The target is a GIY-YIG nuclease superfamily protein from Bacteroidota.

Target sequence: MYYTYIVFSEKLDKFYVGATEDLHRRMEEHNTGRSPYTKTGSPWQLVWSREFKIRSEALAEERRIKGKKSRKYIEWLIDSAGKAI

Starting nanobody, numbered sequentially along the chain: QVQLVESGGGLVQAGGSLRLSCAASGFTSSIFAMNWFRRAPGKEREFVAAIQLVADLTFYTDSVQGRFTISRDHAKNTVSLQMNSLRPEDTAVYYCAAFSFRRGRKNDYWGQGTRVTVSA

Co-folded model of the target and the binder:
């Protein structure tokens, strides 16, 4: 399985869009500890993802999202994919 | 009204088990993660476990890896922490936290805590 994902850095007030086949490992790489969300100074939180069977589709979705060049579009994706616990 | 309510704390002997639950209600925005934290007497609050709800990824602090399991129950709107092989150093007040993202802002929600005491 392949993923297109969006992470948010509260410190930088920035989104980053990426693609990976191992989302857990990639999140560990974005964060240096086992506290990706709550440690002081953790830079990246996973706020959106989409699963694909084909790697090229995940890469295409990554390019599509980046191509919008729109923070509002990213915010809309996150709000639209929201989940009740 | 957003509400997180922890339950399941108590007194247990070393080597025993407890299961904490966190019931969430009143959320109208996206929740992307729920975490457990703990505060031991005289210490700062520390991270214990997280579940990233976007992809069901779990993360643990080193001292609880392999002993604690965080999980969620979609049907009951709960997140649980199964704590096995408890040690006296696990004694703390355990807090549930939820994190949402809406319109470019991260919002943090905290429960009141549930006390866990592990006796030697």
């Amino acid at each position: 399985m392949y993923y297109t994902y969006i992470v948010f850095s509260e410190k930088l007030d920035k989104f980053y869009v990426g693609a990976t086949e191992d989302l857990h490992r990639r999140m560990e790489e974005h964060n240096t500890g086992r506290s990706p969300y709550t440690k002081t100074g953790s830079p990246w939180q996973l706020v959106w993802s989409r699963e694909f069977k084909i790697r090229s589709e995940a890469l295409a979705e990554e390019r599509r999202i980046k191509g919008k060049k729109s923070r509002k579009y990213i915010e809309w994706l996150i709000d639209s994919a929201g989940k009740a616990i | 009204q957003v509400q997180l309510v922890e339950s399941g704390g108590g007194l247990v002997q070393a080597g025993g088990s407890l299961r904490l639950s966190c019931a969430a209600s009143g959320f109208t925005s996206s929740i992307f993660a729920m975490n457990w934290f703990r505060r031991a007497p005289g210490k700062e609050r520390e991270f214990v476990a997280a579940i990233q709800l976007v992809a069901d990824l779990t993360f643990y602090t080193d001292s609880v890896q392999g002993r604690f399991t965080i999980s969620r129950d979609h049907a009951k709107n709960t997140v649980s922490l199964q704590m096995n092989s408890l040690r006296p150093e696990d004694t703390a007040v355990y807090y549930c936290a939820a994190f949402s993202f809406r319109r470019g802002r991260k919002n943090d929600y905290w429960g009141q805590g549930t006390r866990v005491t592990v006796s030697a």

None of these binders was made or assayed; all structures and binding effects are predictions.

## Variant 1: L57Y

The binder's Leu57, in CDR2, lies against target Leu23 and His24. What does a tyrosine do here?

Prediction: Predicted affinity is lower, and the starting nanobody remains the working design. No reliable binding pose emerges, though the ring may be too bulky to fit against this target helix.

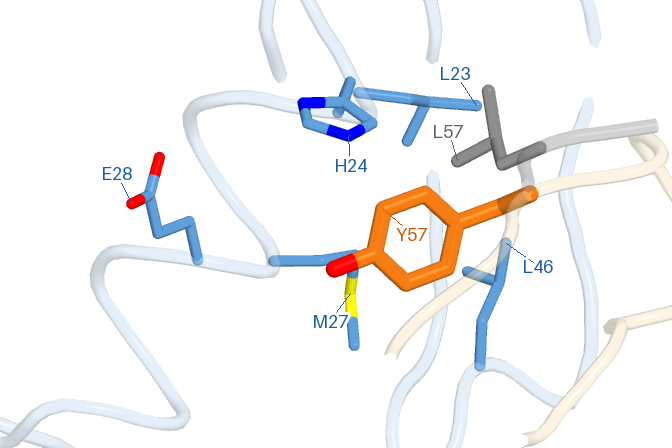
L57Y near target Leu23 and His24, with the old side chain in gray, the new one in orange and target residues in blue. Here and below, any dashes link polar atoms that lie close in one sampled model; the text goes by what most predictions agree on, which may be fewer bonds.

## Variant 2: I31F/V54R

Binder Ile31 in CDR1 contacts target Ile85, while Val54 in CDR2 rests on the target strand from Leu46 to Ser49. What if they become phenylalanine and arginine?

Prediction: The variant is predicted to bind worse, and its position on the target is uncertain. A long, charged arginine may suit the largely hydrophobic strand poorly, but either substitution could be responsible.

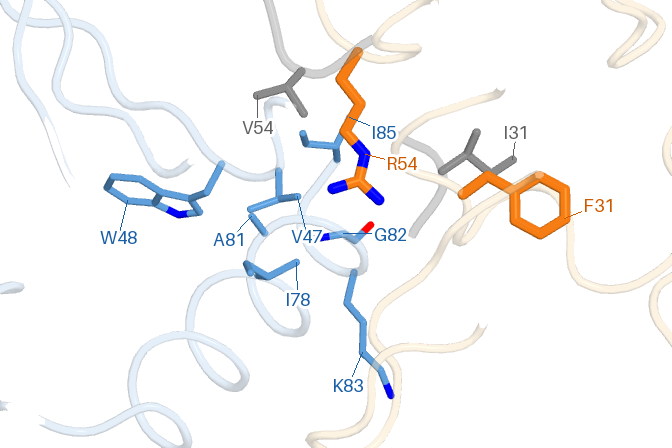
I31F/V54R with target Val47, Trp48, Lys83 and Ile85.

## Variant 3: F99A

Phe99, in the binder's CDR3, has no consistent contact with the target. How does trimming it to alanine affect binding?

Prediction: Predicted affinity is about the same, so the working design keeps Phe99. Alanine also finds no lasting partner, which suggests that the ring adds little to the interface.

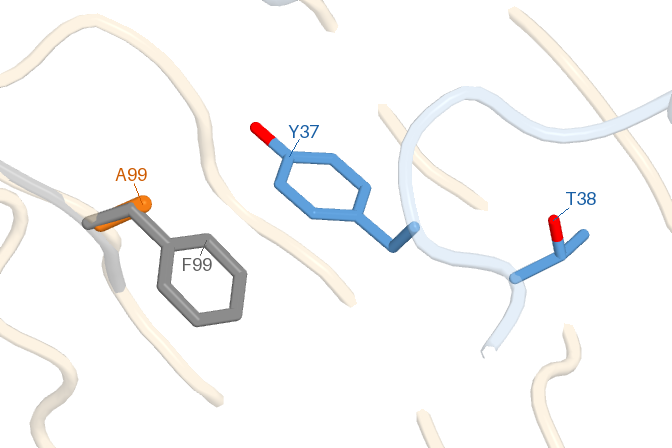
F99A with target Tyr37 and Thr38.

## Variant 4: L57N/G104L

Binder Leu57 sits on target Leu23 and His24, and Gly104 in CDR3 grazes target Asp13, Arg71 and Glu75. How do asparagine at 57 and leucine at 104 fare?

Prediction: The pair lowers predicted affinity and leaves the complex poorly defined. Asparagine may sacrifice hydrophobic contact, or leucine may restrict CDR3; the effects cannot be separated.

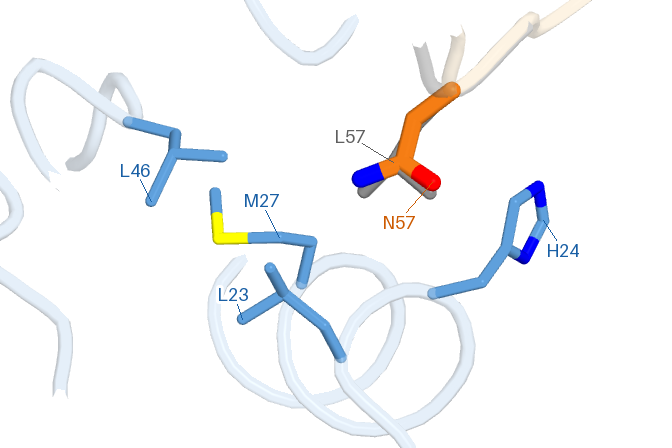
L57N laid onto the earlier design's pose, beside target Leu23, His24 and Met27.

## Variant 5: Q52N

The binder's Gln52, in CDR2, only brushes target Leu46. What happens with asparagine, which has the same amide on a shorter side chain?

Prediction: Predicted affinity is higher, and Q52N enters the working design. Asn52 nestles against target Leu46 and hydrogen-bonds to its backbone. Removing one methylene probably puts the amide at a suitable distance from the strand.

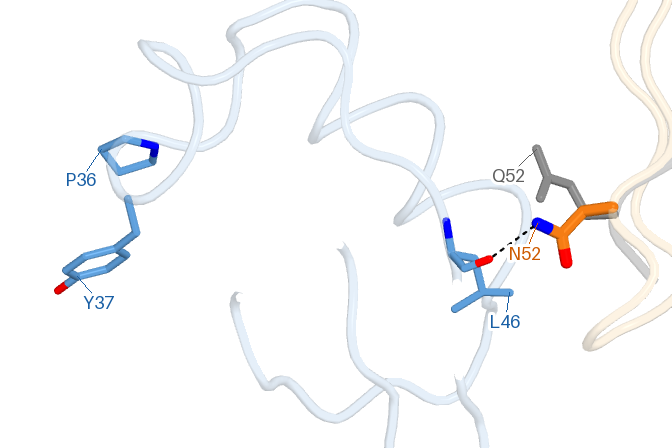
Q52N with target Pro36, Tyr37 and Leu46.

## Variant 6: N52R

Binder Asn52 now touches target Leu46 and bonds to its backbone. What follows from putting arginine there?

Prediction: This variant is predicted to bind far worse, so Asn52 stays. There is no dependable pose to inspect. Arginine can donate hydrogen bonds, but it is probably too long for this space.

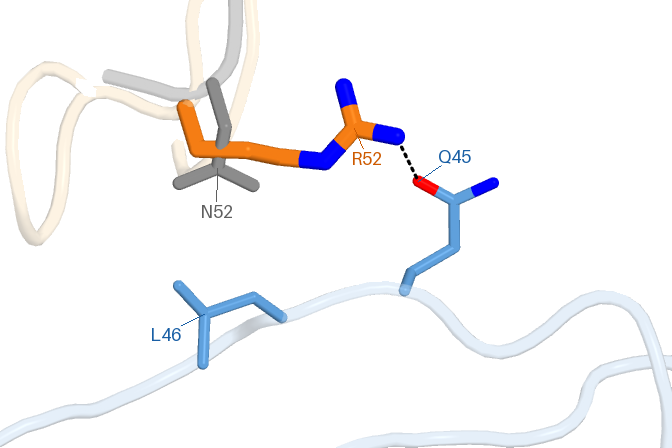
N52R with target Gln45 and Leu46.

## Variant 7: A55G/L57I

In the binder's CDR2, Ala55 lightly touches target Leu23, Leu46 and Ser49, and Leu57 rests on target Leu23 and His24. What do glycine and isoleucine do in their places?

Prediction: Predicted affinity is much lower, with no well-defined complex. Glycine could loosen the loop, and isoleucine's branch near the backbone could spoil its fit. Neither can be blamed individually.

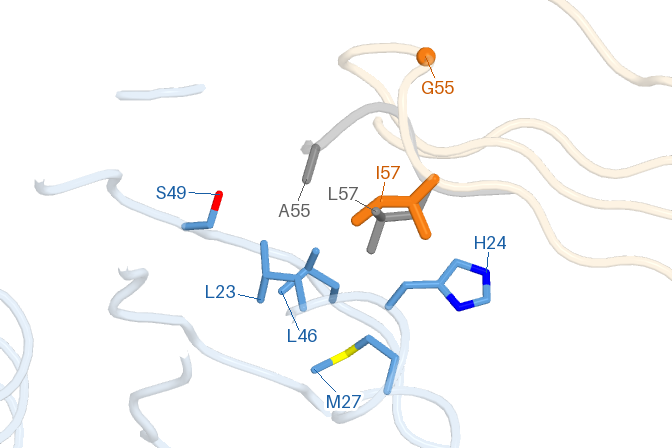
A55G/L57I laid onto the earlier design's pose, near target Leu23, His24, Leu46 and Ser49.

## Variant 8: N52V

The amide of binder Asn52 bonds to the backbone of target Leu46. How does valine, similar in size but nonpolar, compare?

Prediction: With valine, the nanobody is predicted to bind far worse and cannot be placed reliably. This side chain cannot form a hydrogen bond, so compactness alone seems insufficient here.

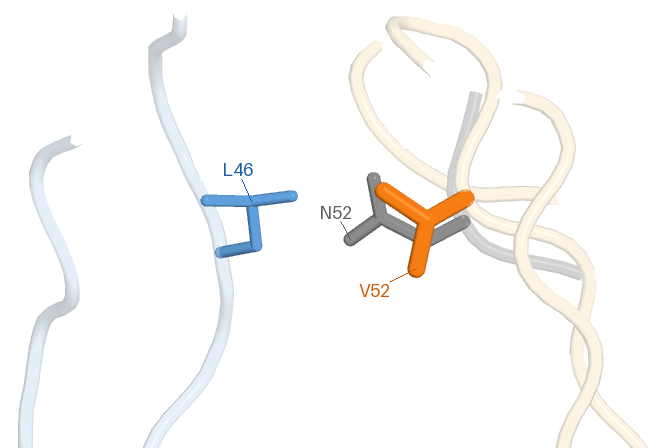
N52V beside target Leu46.

## Variant 9: S30G

In the working design, CDR1 residue Ser30 lies against target Gly82. What is the effect of removing its side chain?

Prediction: The variant is predicted to bind better, and S30G joins Q52N in the working design. Gly30 forms a backbone-to-backbone hydrogen bond with target Lys83, and the backbone of binder Arg103 gains a bond to target Asp79. Glycine's flexibility may let CDR1 settle against the target's C-terminal tail.

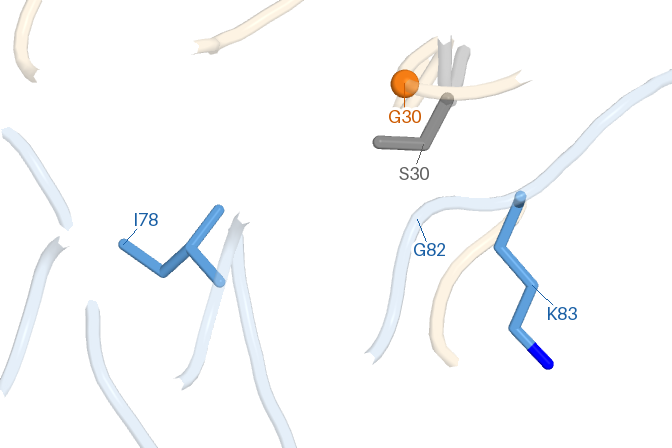
S30G with target Ile78, Gly82 and Lys83.

## Variant 10: L53M/A55V

Binder Leu53 in CDR2 now only skims target Ile85, as Ala55 does target Leu23, Leu46 and Ser49. What if they become methionine and valine?

Prediction: Together they give much lower predicted affinity and no trustworthy pose. Valine may crowd the CDR2 turn, although the longer, more flexible methionine could also contribute.

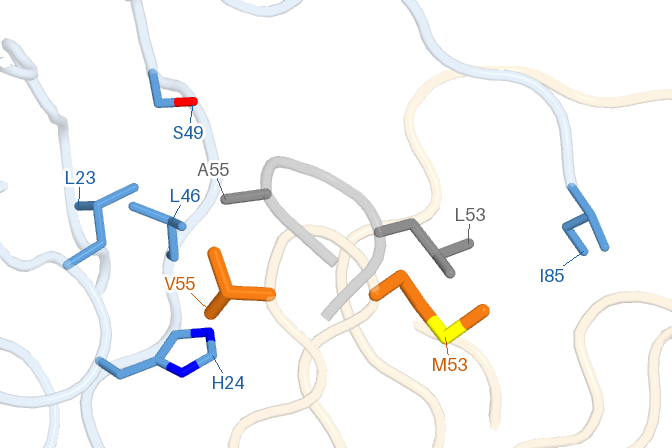
L53M/A55V with target Leu23, Leu46, Ser49 and Ile85.

## Variant 11: N52S

Binder Asn52 hydrogen-bonds to the backbone of target Leu46. What does serine, a smaller polar residue, do instead?

Prediction: Predicted affinity is lower. Ser52 hardly reaches Leu46, and binder Arg103 loses its bond to target Asp79. New backbone bonds from binder Thr28 to target Ile85 and binder Val54 to target Ser49 apparently do not compensate. Of the residues tried at 52, asparagine seems to combine reach and polarity best.

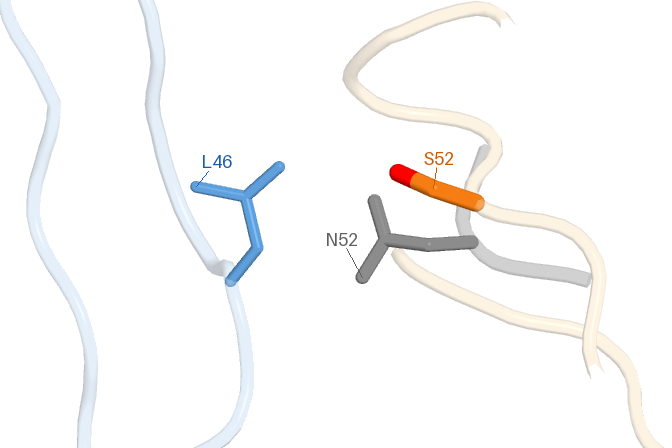
N52S beside target Leu46.

## Variant 12: R102S

Arg102, in the binder's CDR3, makes only marginal contact with target Asp79. How does serine fare there?

Prediction: It is predicted to bind worse, so Arg102 is retained. Ser102 is just as marginal a partner for Asp79, and the neighboring Arg103 backbone loses its bond to that residue. Arginine's positive charge may help draw the loop toward the acidic side chain.

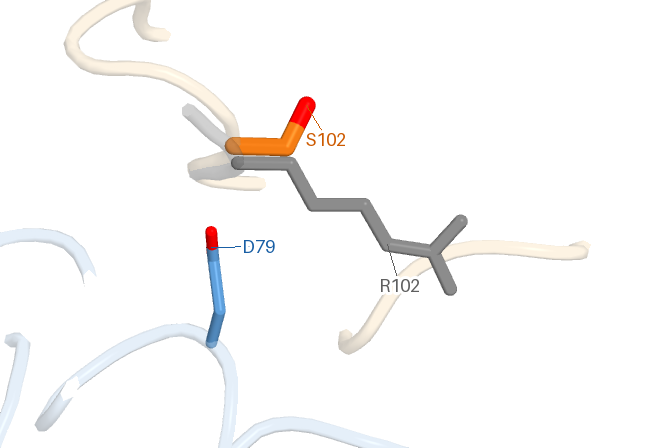
R102S beside target Asp79.

## Variant 13: G30N/A55Y

Binder Gly30 shares a backbone bond with target Lys83, while binder Ala55 grazes target Leu23, Leu46 and Ser49. What comes of asparagine at 30 and tyrosine at 55?

Prediction: Predicted affinity is far lower, and the nanobody shifts on the target. Asn30 touches target Gly82 and bonds to the Asp79 backbone, but Tyr55 finds no stable partner. Binder Leu57 leaves target Leu23, and binder Thr58 and Phe59 lose target His24. The large ring may push CDR2 off the helix, though its effect is not isolated.

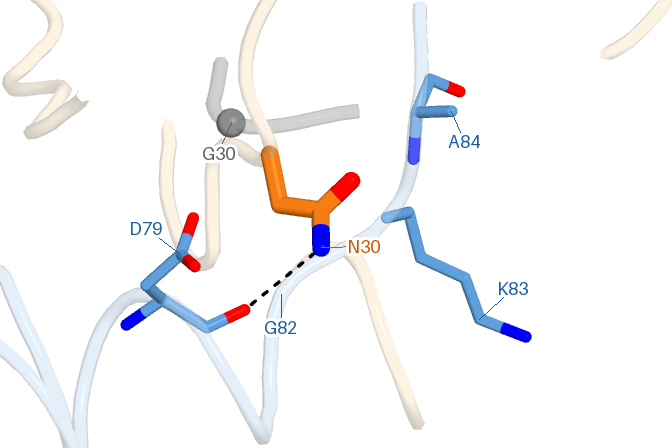
G30N with target Asp79, Gly82 and Lys83.

## Variant 14: A33Q/F99E

Binder Ala33 in CDR1 has no persistent target contact, and Phe99 in CDR3 now just brushes target Gln45. What happens with glutamine and glutamate, respectively?

Prediction: The pair raises predicted affinity, and both enter the working design. Gln33 lies against target Tyr37 and hydrogen-bonds to it, while Glu99 bonds to target Gln45. Giving two underused positions polar partners probably explains the gain, though the share of each is unknown.

Elsewhere, binder Phe32 meets target Lys83, binder Ala50 meets target Tyr37, and binder Arg72 bonds to the backbone of target Ala84. In exchange, binder Gly30, Phe59 and Phe101 give up their links to target Lys83, Glu28 and Val47, respectively.

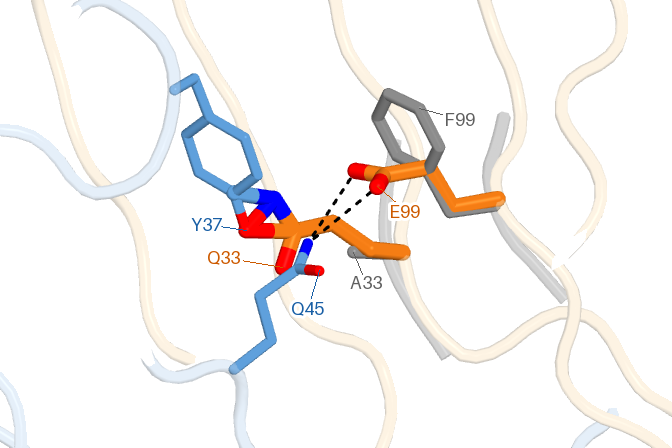
A33Q/F99E with target Tyr37 and Gln45.

## Variant 15: S29N

The backbone bond to target Lys83 now comes from Ser29 in the binder's CDR1. What does asparagine change?

Prediction: Predicted affinity hardly moves, and the working design keeps serine. Asn29 only skims target Gly82 and Lys83, and binder Gln33 and Ala50 no longer pack against target Tyr37. The contacts do not explain why these losses cost so little.

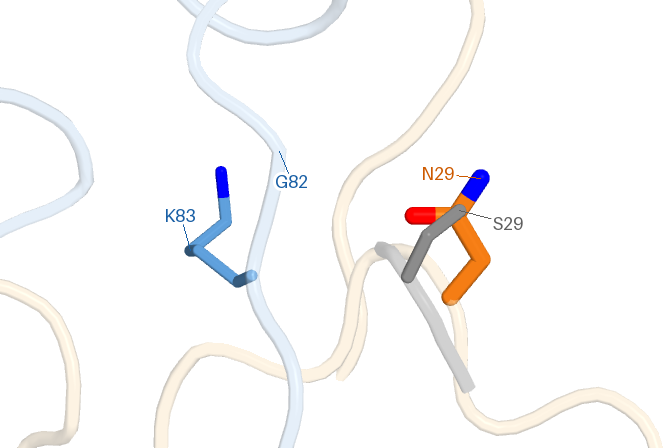
S29N with target Gly82 and Lys83.

## Variant 16: Q33S

Binder Gln33 both rests on target Tyr37 and hydrogen-bonds to it. What if it is shortened to serine?

Prediction: The variant is predicted to bind much worse. Ser33 makes no lasting contact, binder Phe32 loses target Lys83, and binder Arg72 loses its bond to target Ala84. Since Glu99 is still present, glutamine appears important in its own right, probably because it can reach Tyr37.

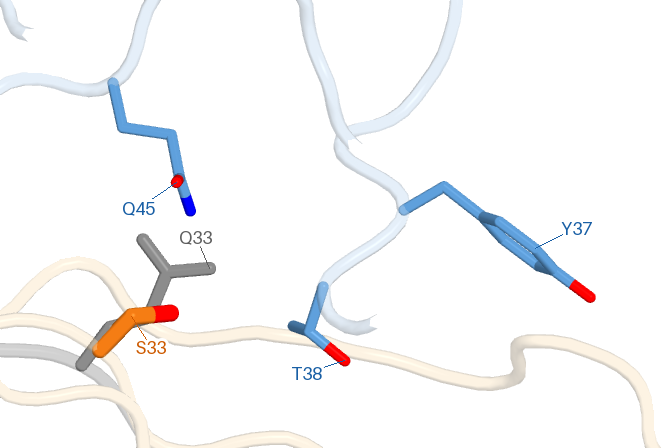
Q33S with target Tyr37, Thr38 and Gln45.

## Variant 17: F32N

The ring of Phe32, in the binder's CDR1, contacts target Gln45, Val47 and Lys83. How does asparagine compare?

Prediction: Predicted affinity is lower. Asn32 touches and hydrogen-bonds to Gln45 but loses the other two partners. Binder Phe59, Phe101 and Lys106 pick up target Glu28, Val47 and Gln45, respectively, while binder Gln33, Phe47 and Ala50 stop packing against target Tyr37. The new bond probably cannot replace the ring's broad nonpolar surface.

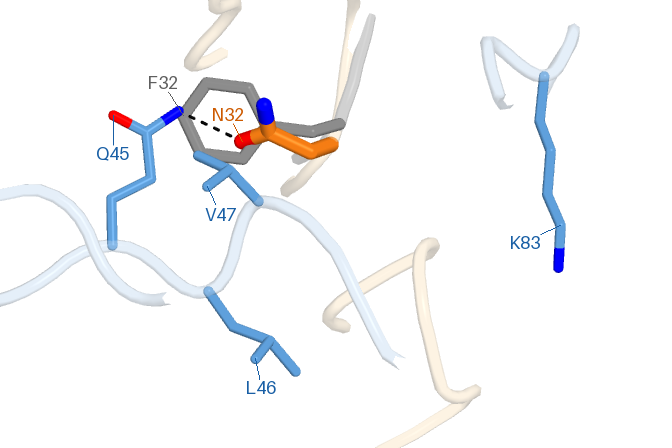
F32N with target Gln45, Val47 and Lys83.

## Variant 18: N35P

Binder Asn35, at the end of CDR1, makes faint contact with target Tyr37. What is the effect of proline?

Prediction: The variant is predicted to bind about as well and is not carried forward. Binder Pro35 and Phe37 pack against target Tyr37, binder Glu99 bonds to it, and binder Asn77 meets target Ile85. However, binder Gln33 loses its packing against Tyr37, as does binder Phe59 against target His24. These gains and losses may cancel.

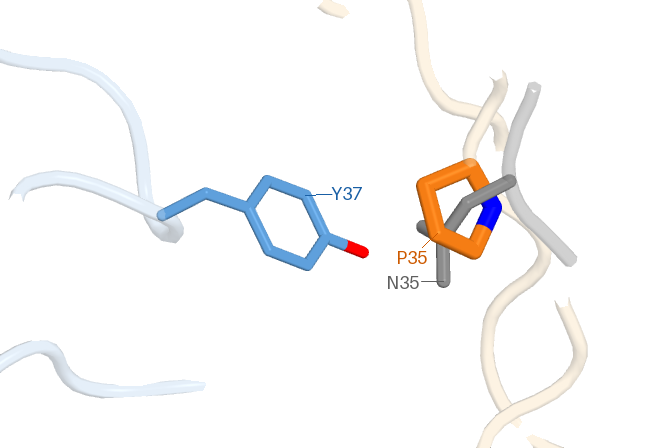
N35P beside target Tyr37.

## Variant 19: V54I

Binder Val54 covers target Leu46, Val47, Trp48 and Ser49. What does isoleucine's extra carbon do?

Prediction: Predicted affinity is essentially unchanged, so valine stays. Ile54 keeps the strand contacts and also reaches target Lys83, while binder Ala50 loses target Tyr37. The site seems to accept either branched hydrophobic residue.

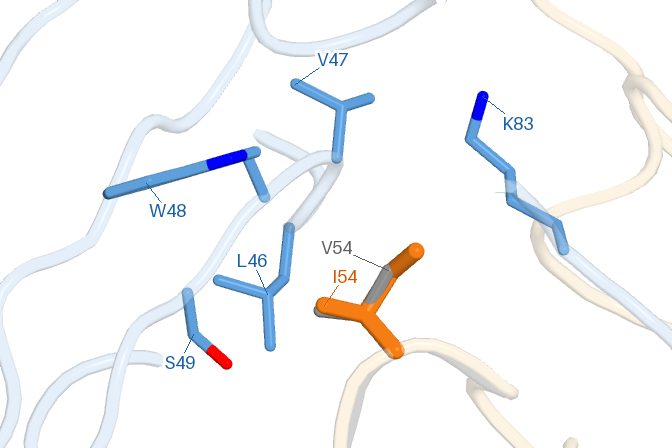
V54I with target Leu46, Val47, Trp48, Ser49 and Lys83.

## The resulting design

The best design carries S30G/A33Q/Q52N/F99E. It is predicted to bind far better than the starting nanobody, and its interface is modelled with confidence.

Final sequence: QVQLVESGGGLVQAGGSLRLSCAASGFTSGIFQMNWFRRAPGKEREFVAAINLVADLTFYTDSVQGRFTISRDHAKNTVSLQMNSLRPEDTAVYYCAAESFRRGRKNDYWGQGTRVTVSA

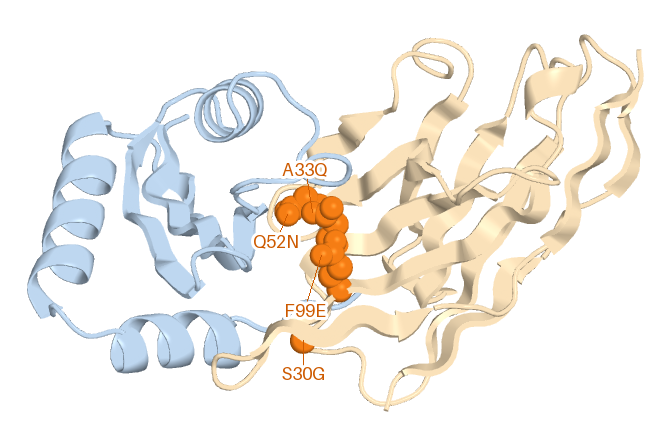
The final complex, with the target in pale blue, the binder in pale orange and side chains that differ from the start as orange spheres.

## What does this target want from a binder?

The predictions favor polar side chains whose length matches their partners: binder Asn52 for the backbone of target Leu46, and binder Gln33 for target Tyr37. Binder Glu99 adds a bond to target Gln45, though its separate value is untested. Glycine is favored at binder position 30, beside the target's tail, and arginine over serine at 102, near target Asp79.

Hydrophobic contacts carry much of the remaining modelled interface. The target strand from Gln45 to Ser49 is best served by a ring at binder position 32 and valine or isoleucine at 54. Binder Leu57 fits against target Leu23 and His24, and every variant replacing it is predicted to bind worse. Binder Ile31, Met34 and Leu53 gather around target Ile85. Binder Phe101 lies on target Phe8, Phe15 and Ile78, and binder Lys106 forms a salt bridge with target Glu10, though neither position was varied.

The predictions argue against replacing binder Asn52, shortening Gln33 or exchanging Phe32 for a small polar residue. They also suggest caution with arginine at 54 and with changes to Ala55, although these appear only in paired substitutions. An added contact is not enough by itself to raise predicted affinity, since it often comes with a loss elsewhere.